# A two-helix minibinder against a winged helix regulator

The target was a winged helix family transcriptional regulator from Chloroflexota, possibly a single domain of the full protein. Its binding site was a mostly helical surface, with exposed hydrophobic side chains bordered by charged residues and loops.

Target sequence: MSSDDTSGLKISNVTIDREGRQVYCCGQPVELTWLQFNLLVYLCDNANRVCFYDELLEHAWHYDPDPGDWPIVRLAISRLRKSFQDCLNCKGVSLQIRTVRQIGYSVQISKSSQTGNM

Starting binder, 64 residues: QNKNLSLEELFELYEQELNDKFKKTAKKLGLKPSKEEDNKKIMKLMKKDIKEMVKRIKEKEKAQ

Co-folded model of the target and the binder:
Amino acid sequence: MSSDDTSGLKISNVTIDREGRQVYCCGQPVELTWLQFNLLVYLCDNANRVCFYDELLEHAWHYDPDPGDWPIVRLAISRLRKSFQDCLNCKGVSLQIRTVRQIGYSVQISKSSQTGNM
Amino acid sequence: QNKNLSLEELFELYEQELNDKFKKTAKKLGLKPSKEEDNKKIMKLMKKDIKEMVKRIKEKEKAQ
């Protein structure tokens, strides 16, 4: 295993069932809309790198990107964070969506603790 | 009613409306959303609805 080959399906205690389009955190279902699921899967498939605003609009919304539409991405990311907020109380869960201001977002796949900025 | 909703709450309502319509469209056409080709077809059919949601959110953001 040269790298994390389990991308897109498991992030710590978060499981993504692509065929059922269902997400679980610690065995509990997380309700996501169609568009939210598309966004999450894309971010997870491209974990540990920054996904640009225009890239997210194009791939998650199938939409010709326009900077005036970037607020939609911000709102969708905020919704994803909230959807996993209750999940953060279960042991070992670490779905972290990092904001890179004015550029985009990144899902960080990390171990149970990531101390300090590297 | 969309009266005193925050921008985030309004976005959630619109996304839920789109989600319901997405499911109805998939069912009506016998498409399976887990199949990439079918998902793309449904998204293309809903492009106008997605654009309308974007427009409404941008208008709400400008108003506040």

Nothing was tested at the bench, so the structures and all effects on binding are computed predictions.

The binder began as two helices joined by a loop. Helix 1 ran from the target's L75 and R79 toward T33 and W34, the loop passed the target's E19 and R21, and helix 2 returned across the target's W34, H62 and Y63 to I72. Each candidate was made from the best design so far, called the parent sequence. All changes were in the binder.

## The flanks of the site

The first candidate, L7→I, scored about level with the parent sequence and was not kept. Both side chains rested against the target's L75 from the beginning of helix 1, suggesting that this hydrophobic contact was indifferent to where the side chain branched.

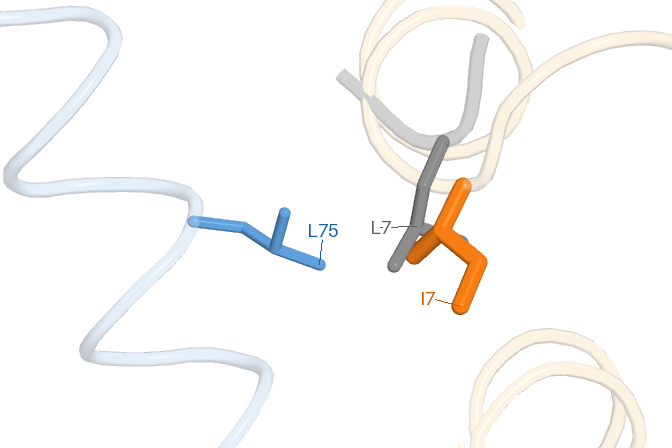
L7→I beside the target's L75, with the old side chain in gray, the new one in orange and the target residue in blue. These views use one predicted model apiece and draw its polar contacts as dashes; a bond that most other predictions lack is treated as absent in the text.

Combining E15→T, P33→F and K58→T gave a poorer predicted binder. Threonine 15 still touched the target's T33 but lacked the hydrogen bond, while phenylalanine in the loop met the same target residues as proline, R21 and W34. In helix 2, threonine 58 gave up lysine's salt bridge to the target's D69. The lost polar contacts were plausible causes, though no change was isolated.

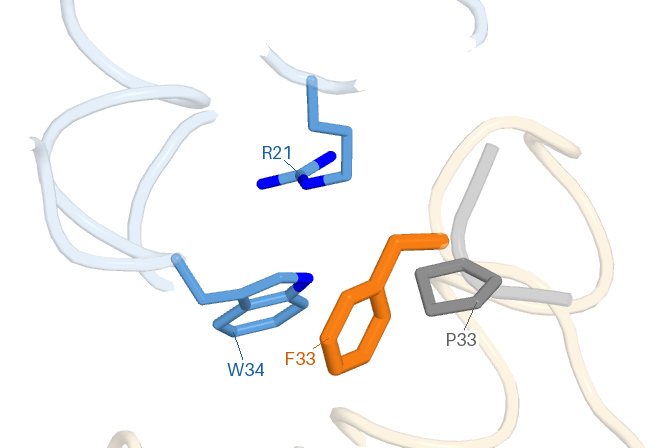
P33→F with the target's R21 and W34.

S34→E with K58→R was predicted to impair binding. Loop residue 34 shifted from the target's E19 to R21. Arginine 58 kept the salt bridge to the target's D69, added one to D66 and hydrogen-bonded to the G68 backbone. Although the binder's K40 left the target's H62, the contacts looked richer overall and did not explain the result.

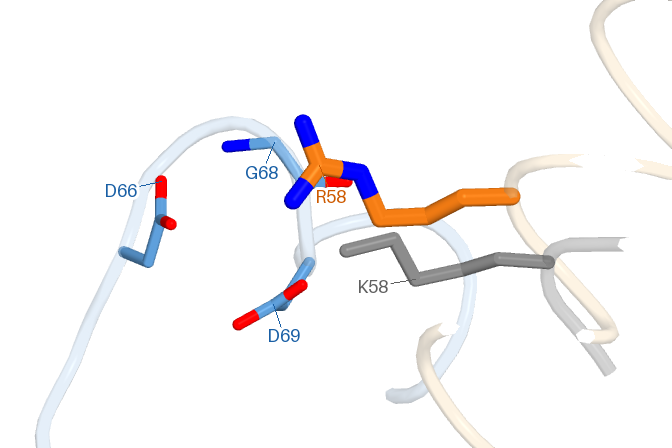
K58→R with the target's D66, G68 and D69.

The charge reversal E12→K left predicted binding essentially unchanged and was not adopted. A salt bridge from helix 1 to the target's R79 became a close approach of two positive charges. However, the binder's E15 now paired with R79, which may have compensated.

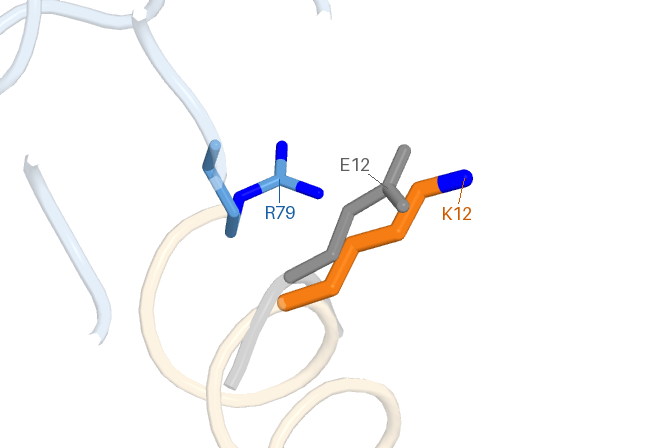
E12→K next to the target's R79.

## Around the target's W34 and H62

A candidate carrying N39→Y, M43→K and K51→S, all in helix 2, scored below the parent sequence. Tyrosine 39 added hydrogen bonds to the target's W34 and N38. But lysine 43 lost methionine's contacts with the target's L35 and W61, and serine 51 hardly reached the target's Y63. Putting a charge among hydrophobic residues may have outweighed anything the tyrosine offered.

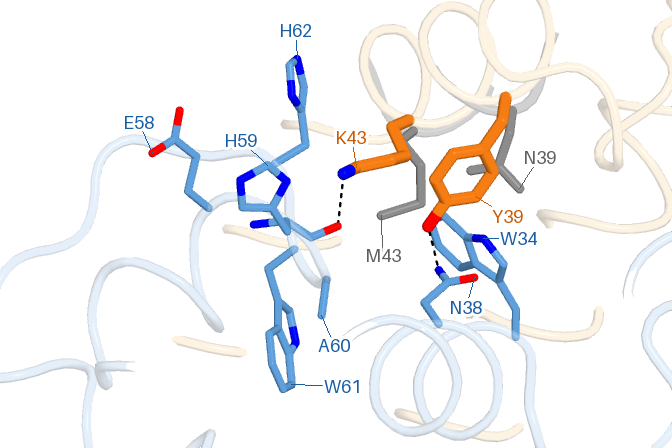
M43→K and N39→Y with target residues including W34, N38, W61 and H62.

On its own, E15→Q made a poorer predicted binder. Glutamine lay against the target's L35 instead of hydrogen-bonding to T33, and the binder's F11 and N39 lost contact with the target's R79 and W34, respectively. Since glutamine is nearly the size of glutamate, the carboxylate itself seemed to matter in this part of helix 1.

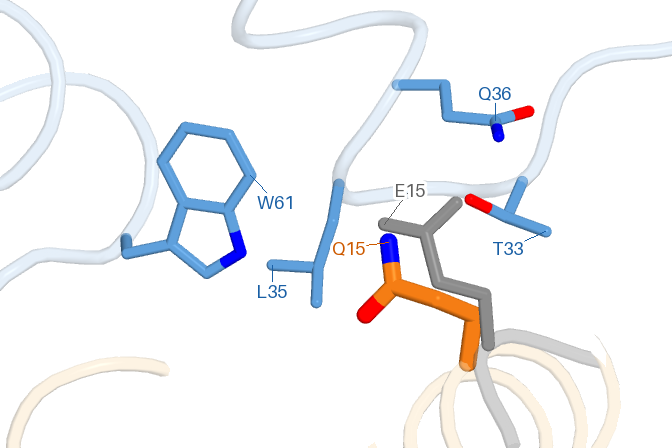
E15→Q with the target's T33, L35, Q36 and W61.

Together, K47→Q and K62→A were predicted to improve binding, and both entered the parent sequence. Residue 47 exchanged a salt bridge with the target's D64 for a hydrogen bond to the backbone of the target's H62, and the binder's E15 gained a salt bridge to the target's R79. Exposed ion pairs often contribute little, so the exchange may have been favorable. Binder residue 62 had no lasting target contact in either form, but alanine could have steadied helix 2, and the two effects were not separated.

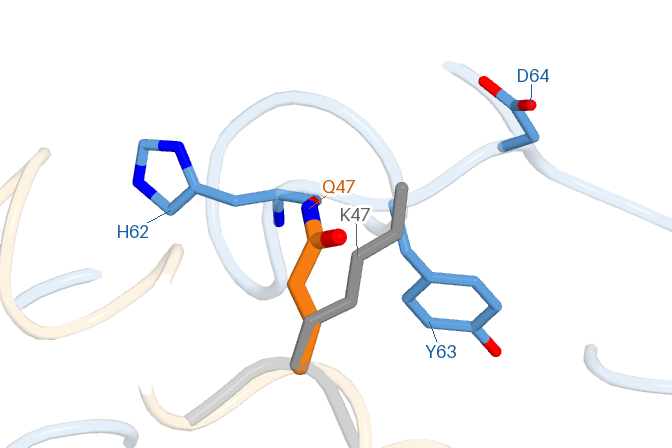
K47→Q with the target's H62, Y63 and D64.

N19→S, F22→G and S34→D together made little predicted difference, so the parent sequence stood. Serine 19 preserved the hydrogen bond to the backbone of the target's W34. Glycine 22 removed a ring that had covered the target's W34 and L35, and aspartate 34 brought a like charge near the target's E19. New contacts may have offset these apparent costs, including the binder's K23 against the target's W34 and a hydrogen bond from the binder's Q47 to the target's W61 backbone.

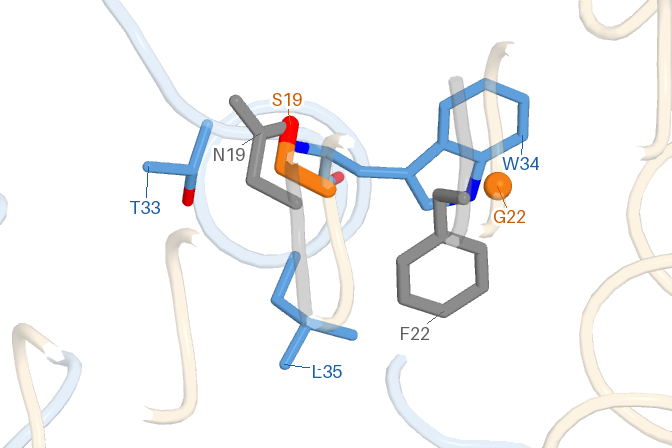
N19→S and F22→G with the target's T33, W34 and L35.

## The target helix from I72 to R79

The candidate with E8→W, F22→N and A26→Y scored below the parent sequence. Tryptophan 8 spread over the target's L75, S78 and R79, where glutamate had touched L75. Farther along helix 1, residue 22 lost the target's L35 and residue 26 lost the target's W34, while the binder's E15 no longer paired with the target's R79. Extra coverage at one end apparently did not repay the losses elsewhere.

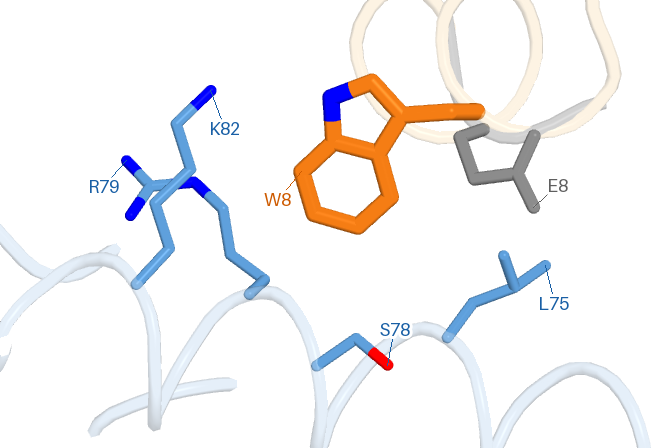
E8→W with the target's L75, S78, R79 and K82.

F11→Y alone was predicted to be about neutral and was set aside. Tyrosine sat on the same target patch as phenylalanine, formed by I72, L75, A76 and R79. The ring seemed to do the work, with room to spare for a hydroxyl.

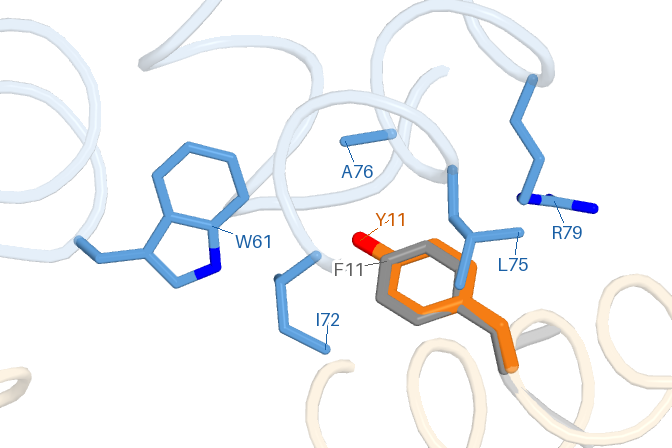
F11→Y with the target's W61, I72, L75, A76 and R79.

L7→F, E12→R and K58→I produced a far poorer predicted binder. Phenylalanine 7 stayed on the target's L75, arginine 12 put a positive charge beside the target's R79, and isoleucine 58 abandoned the salt bridge with the target's D69 to lean on P71 and I72. Worse electrostatics on both helices could have contributed. Lysine had been tolerated at position 12, though, so charge there was unlikely to be the whole explanation.

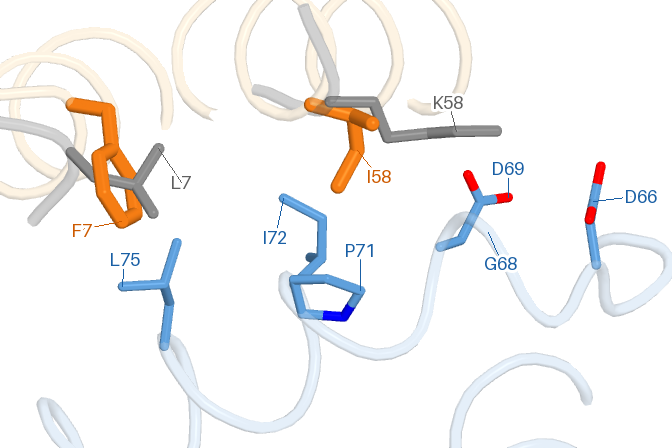
K58→I and L7→F with target residues including D69, P71, I72 and L75.

The single change F11→R was predicted to impair binding severely. Phenylalanine had covered the target's I72, L75, A76 and R79, whereas the arginine variant could not be placed reliably on the target, leaving its contacts unknown. Most likely, a largely hydrophobic patch edged by an arginine could not accommodate another positive charge.

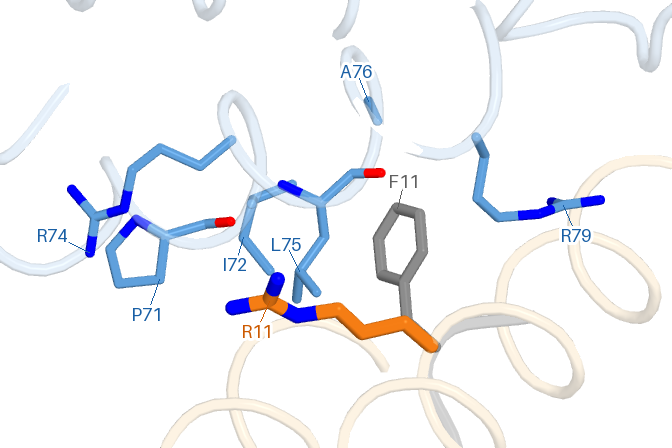
F11→R laid onto the parent sequence's pose, with target residues including I72, L75, A76 and R79.

## The polar patch at T33 and the rim at P71

With F11→Y, E15→D and E37→K, the candidate scored above the parent sequence and replaced it. Tyrosine 11 kept the ring's contacts, and binder residue 37 made no consistent contact before or after. The shorter aspartate 15 gave up the salt bridge to the target's R79 but hydrogen-bonded to Q36 as well as T33. The binder's I50, M53 and I57 also gained contacts with the target's W61, I72 and L75, respectively. Since tyrosine alone had been neutral, aspartate was an attractive explanation, perhaps letting the helices settle closer, but it was not tested alone.

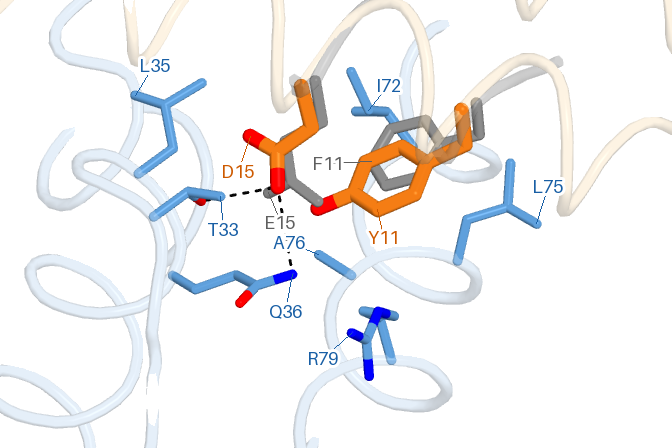
F11→Y and E15→D with target residues including T33, Q36, I72, L75 and R79.

The combination of E12→S, P33→A and K58→L scored about the same as the new parent sequence and was not carried forward. Salt bridges to the target's R79 and D69 disappeared, and residue 33 moved from the target's W34 to R21. In return, leucine 58 lay on the target's P71 and I72, and the binder's E8 engaged the target's S78 and K82. Those outer salt bridges therefore seemed replaceable when other contacts formed.

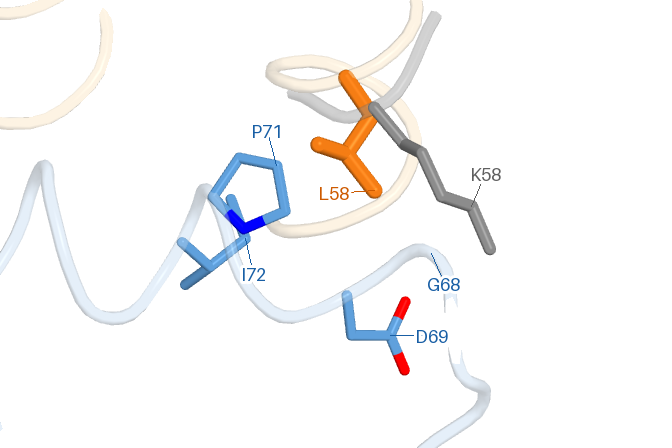
K58→L with the target's G68, D69, P71 and I72.

D15→E paired with K23→E was predicted to impair binding. Glutamate 15 recovered the salt bridge to the target's R79 but lost the hydrogen bonds to T33 and Q36. Glutamate 23 only grazed the target's W34, where lysine had rested, and the binder's I42 also left that ring. The result fitted a preference for aspartate at 15, although thinner coverage of the tryptophan could equally have been responsible.

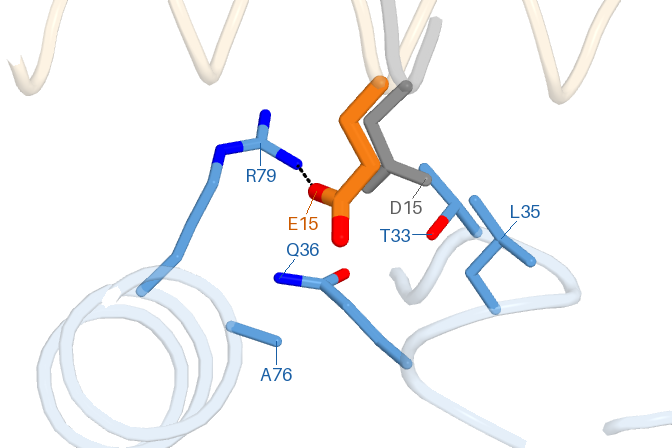
D15→E with target residues including T33, Q36 and R79.

I57→F, late in helix 2, yielded a poorer predicted binder. The ring reached the target's P71 as well as I72 and L75. However, the binder's L7 lost the target's L75, and the binder's E61 lost its salt bridge to the target's R74. The larger side chain probably crowded its neighbors away.

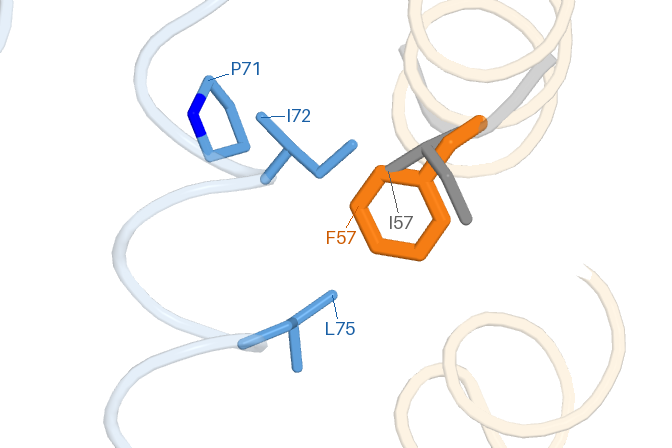
I57→F with the target's P71, I72 and L75.

## The hydrophobic contacts at W34 and I72

N39→L gave a better predicted binder, which became the parent sequence. Asparagine, early in helix 2, had only brushed the target's R21, W34 and N38. Leucine settled against the target's W34, and the binder's A26 gained contact with the same residue. As the sole change, leucine accounted for the gain, probably because a nonpolar, helix-favoring side chain suited the indole ring better than an amide did.

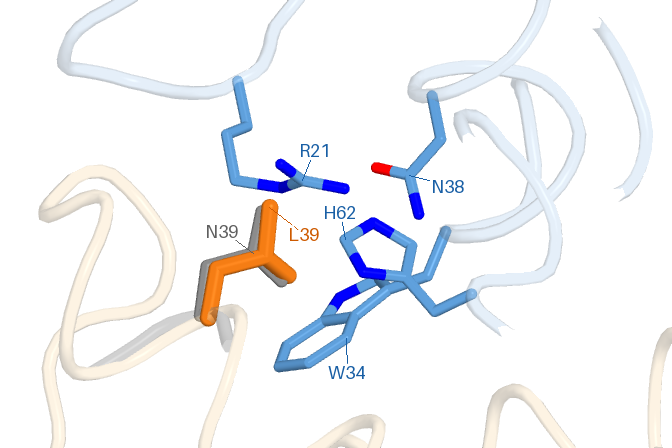
N39→L with the target's R21, W34, N38 and H62.

A candidate combining Y11→W, D15→E and Q47→N scored far below the parent sequence. Tryptophan 11 reached the target's W61 but left R79, glutamate 15 lost the hydrogen bond to the target's Q36, and the shorter asparagine 47 no longer bonded to the target's H62 backbone. Packing around the target's W34 was also rearranged. With several central contacts disturbed at once, the cost could not be assigned to any one change.

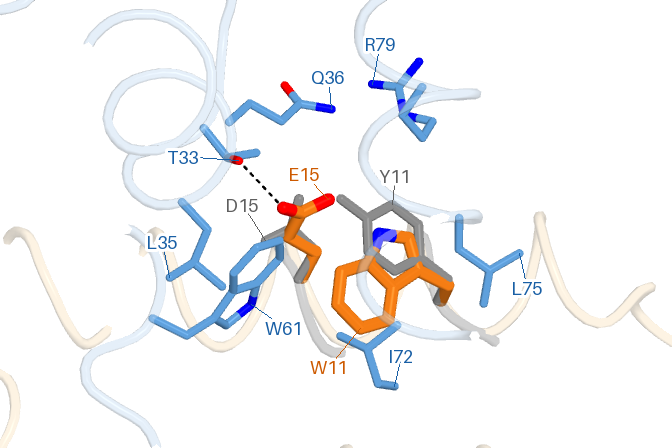
Y11→W and D15→E with target residues including T33, Q36, W61, I72 and R79.

## The whole interface

The best design was the one that introduced N39→L, and it also carried F11→Y, E15→D, E37→K, K47→Q and K62→A. It was a far better predicted binder than the starting design, with a confidently modelled interface.

Final sequence: QNKNLSLEELYELYDQELNDKFKKTAKKLGLKPSKEKDLKKIMKLMQKDIKEMVKRIKEKEAAQ

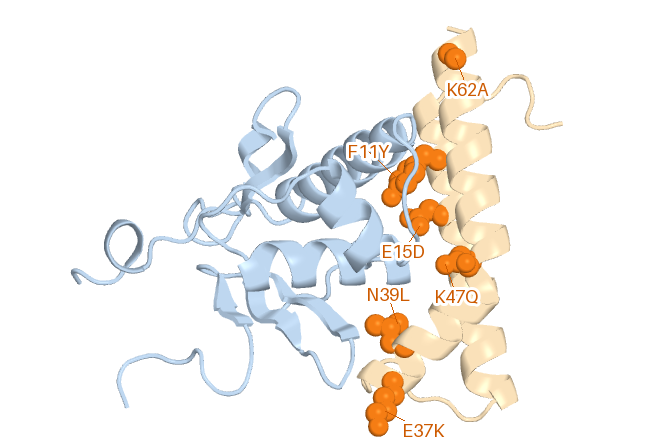
The final complex, with the target in pale blue, the binder in pale orange and the side chains that differ from the start as orange spheres.

The predictions favored a binder that covered two hydrophobic patches with side chains of fitting size. On the target's I72, L75 and A76, that meant phenylalanine or tyrosine at binder position 11, with isoleucine nearby at 57. On the target's W34, it meant leucine at 39, alongside the binder's F22, A26 and I42.

The favored polar contacts were an acid at binder position 15, probably best as aspartate bonding to the target's T33 and Q36, and glutamine at 47, long enough to reach the target's H62 backbone. Support for aspartate and glutamine came from combined changes and was less certain. Binder positions 7, 12 and 58 each tolerated some substitution, although most candidates that altered K58 fared worse.

The clearest things to avoid were arginine at 11, a neutral amide at 15 and a bulky ring at 57, with weaker evidence against a charge at 43. Added bulk or extra salt bridges did not reliably help. The predictions favored close nonpolar packing on both patches, with well-placed hydrogen bonds between them.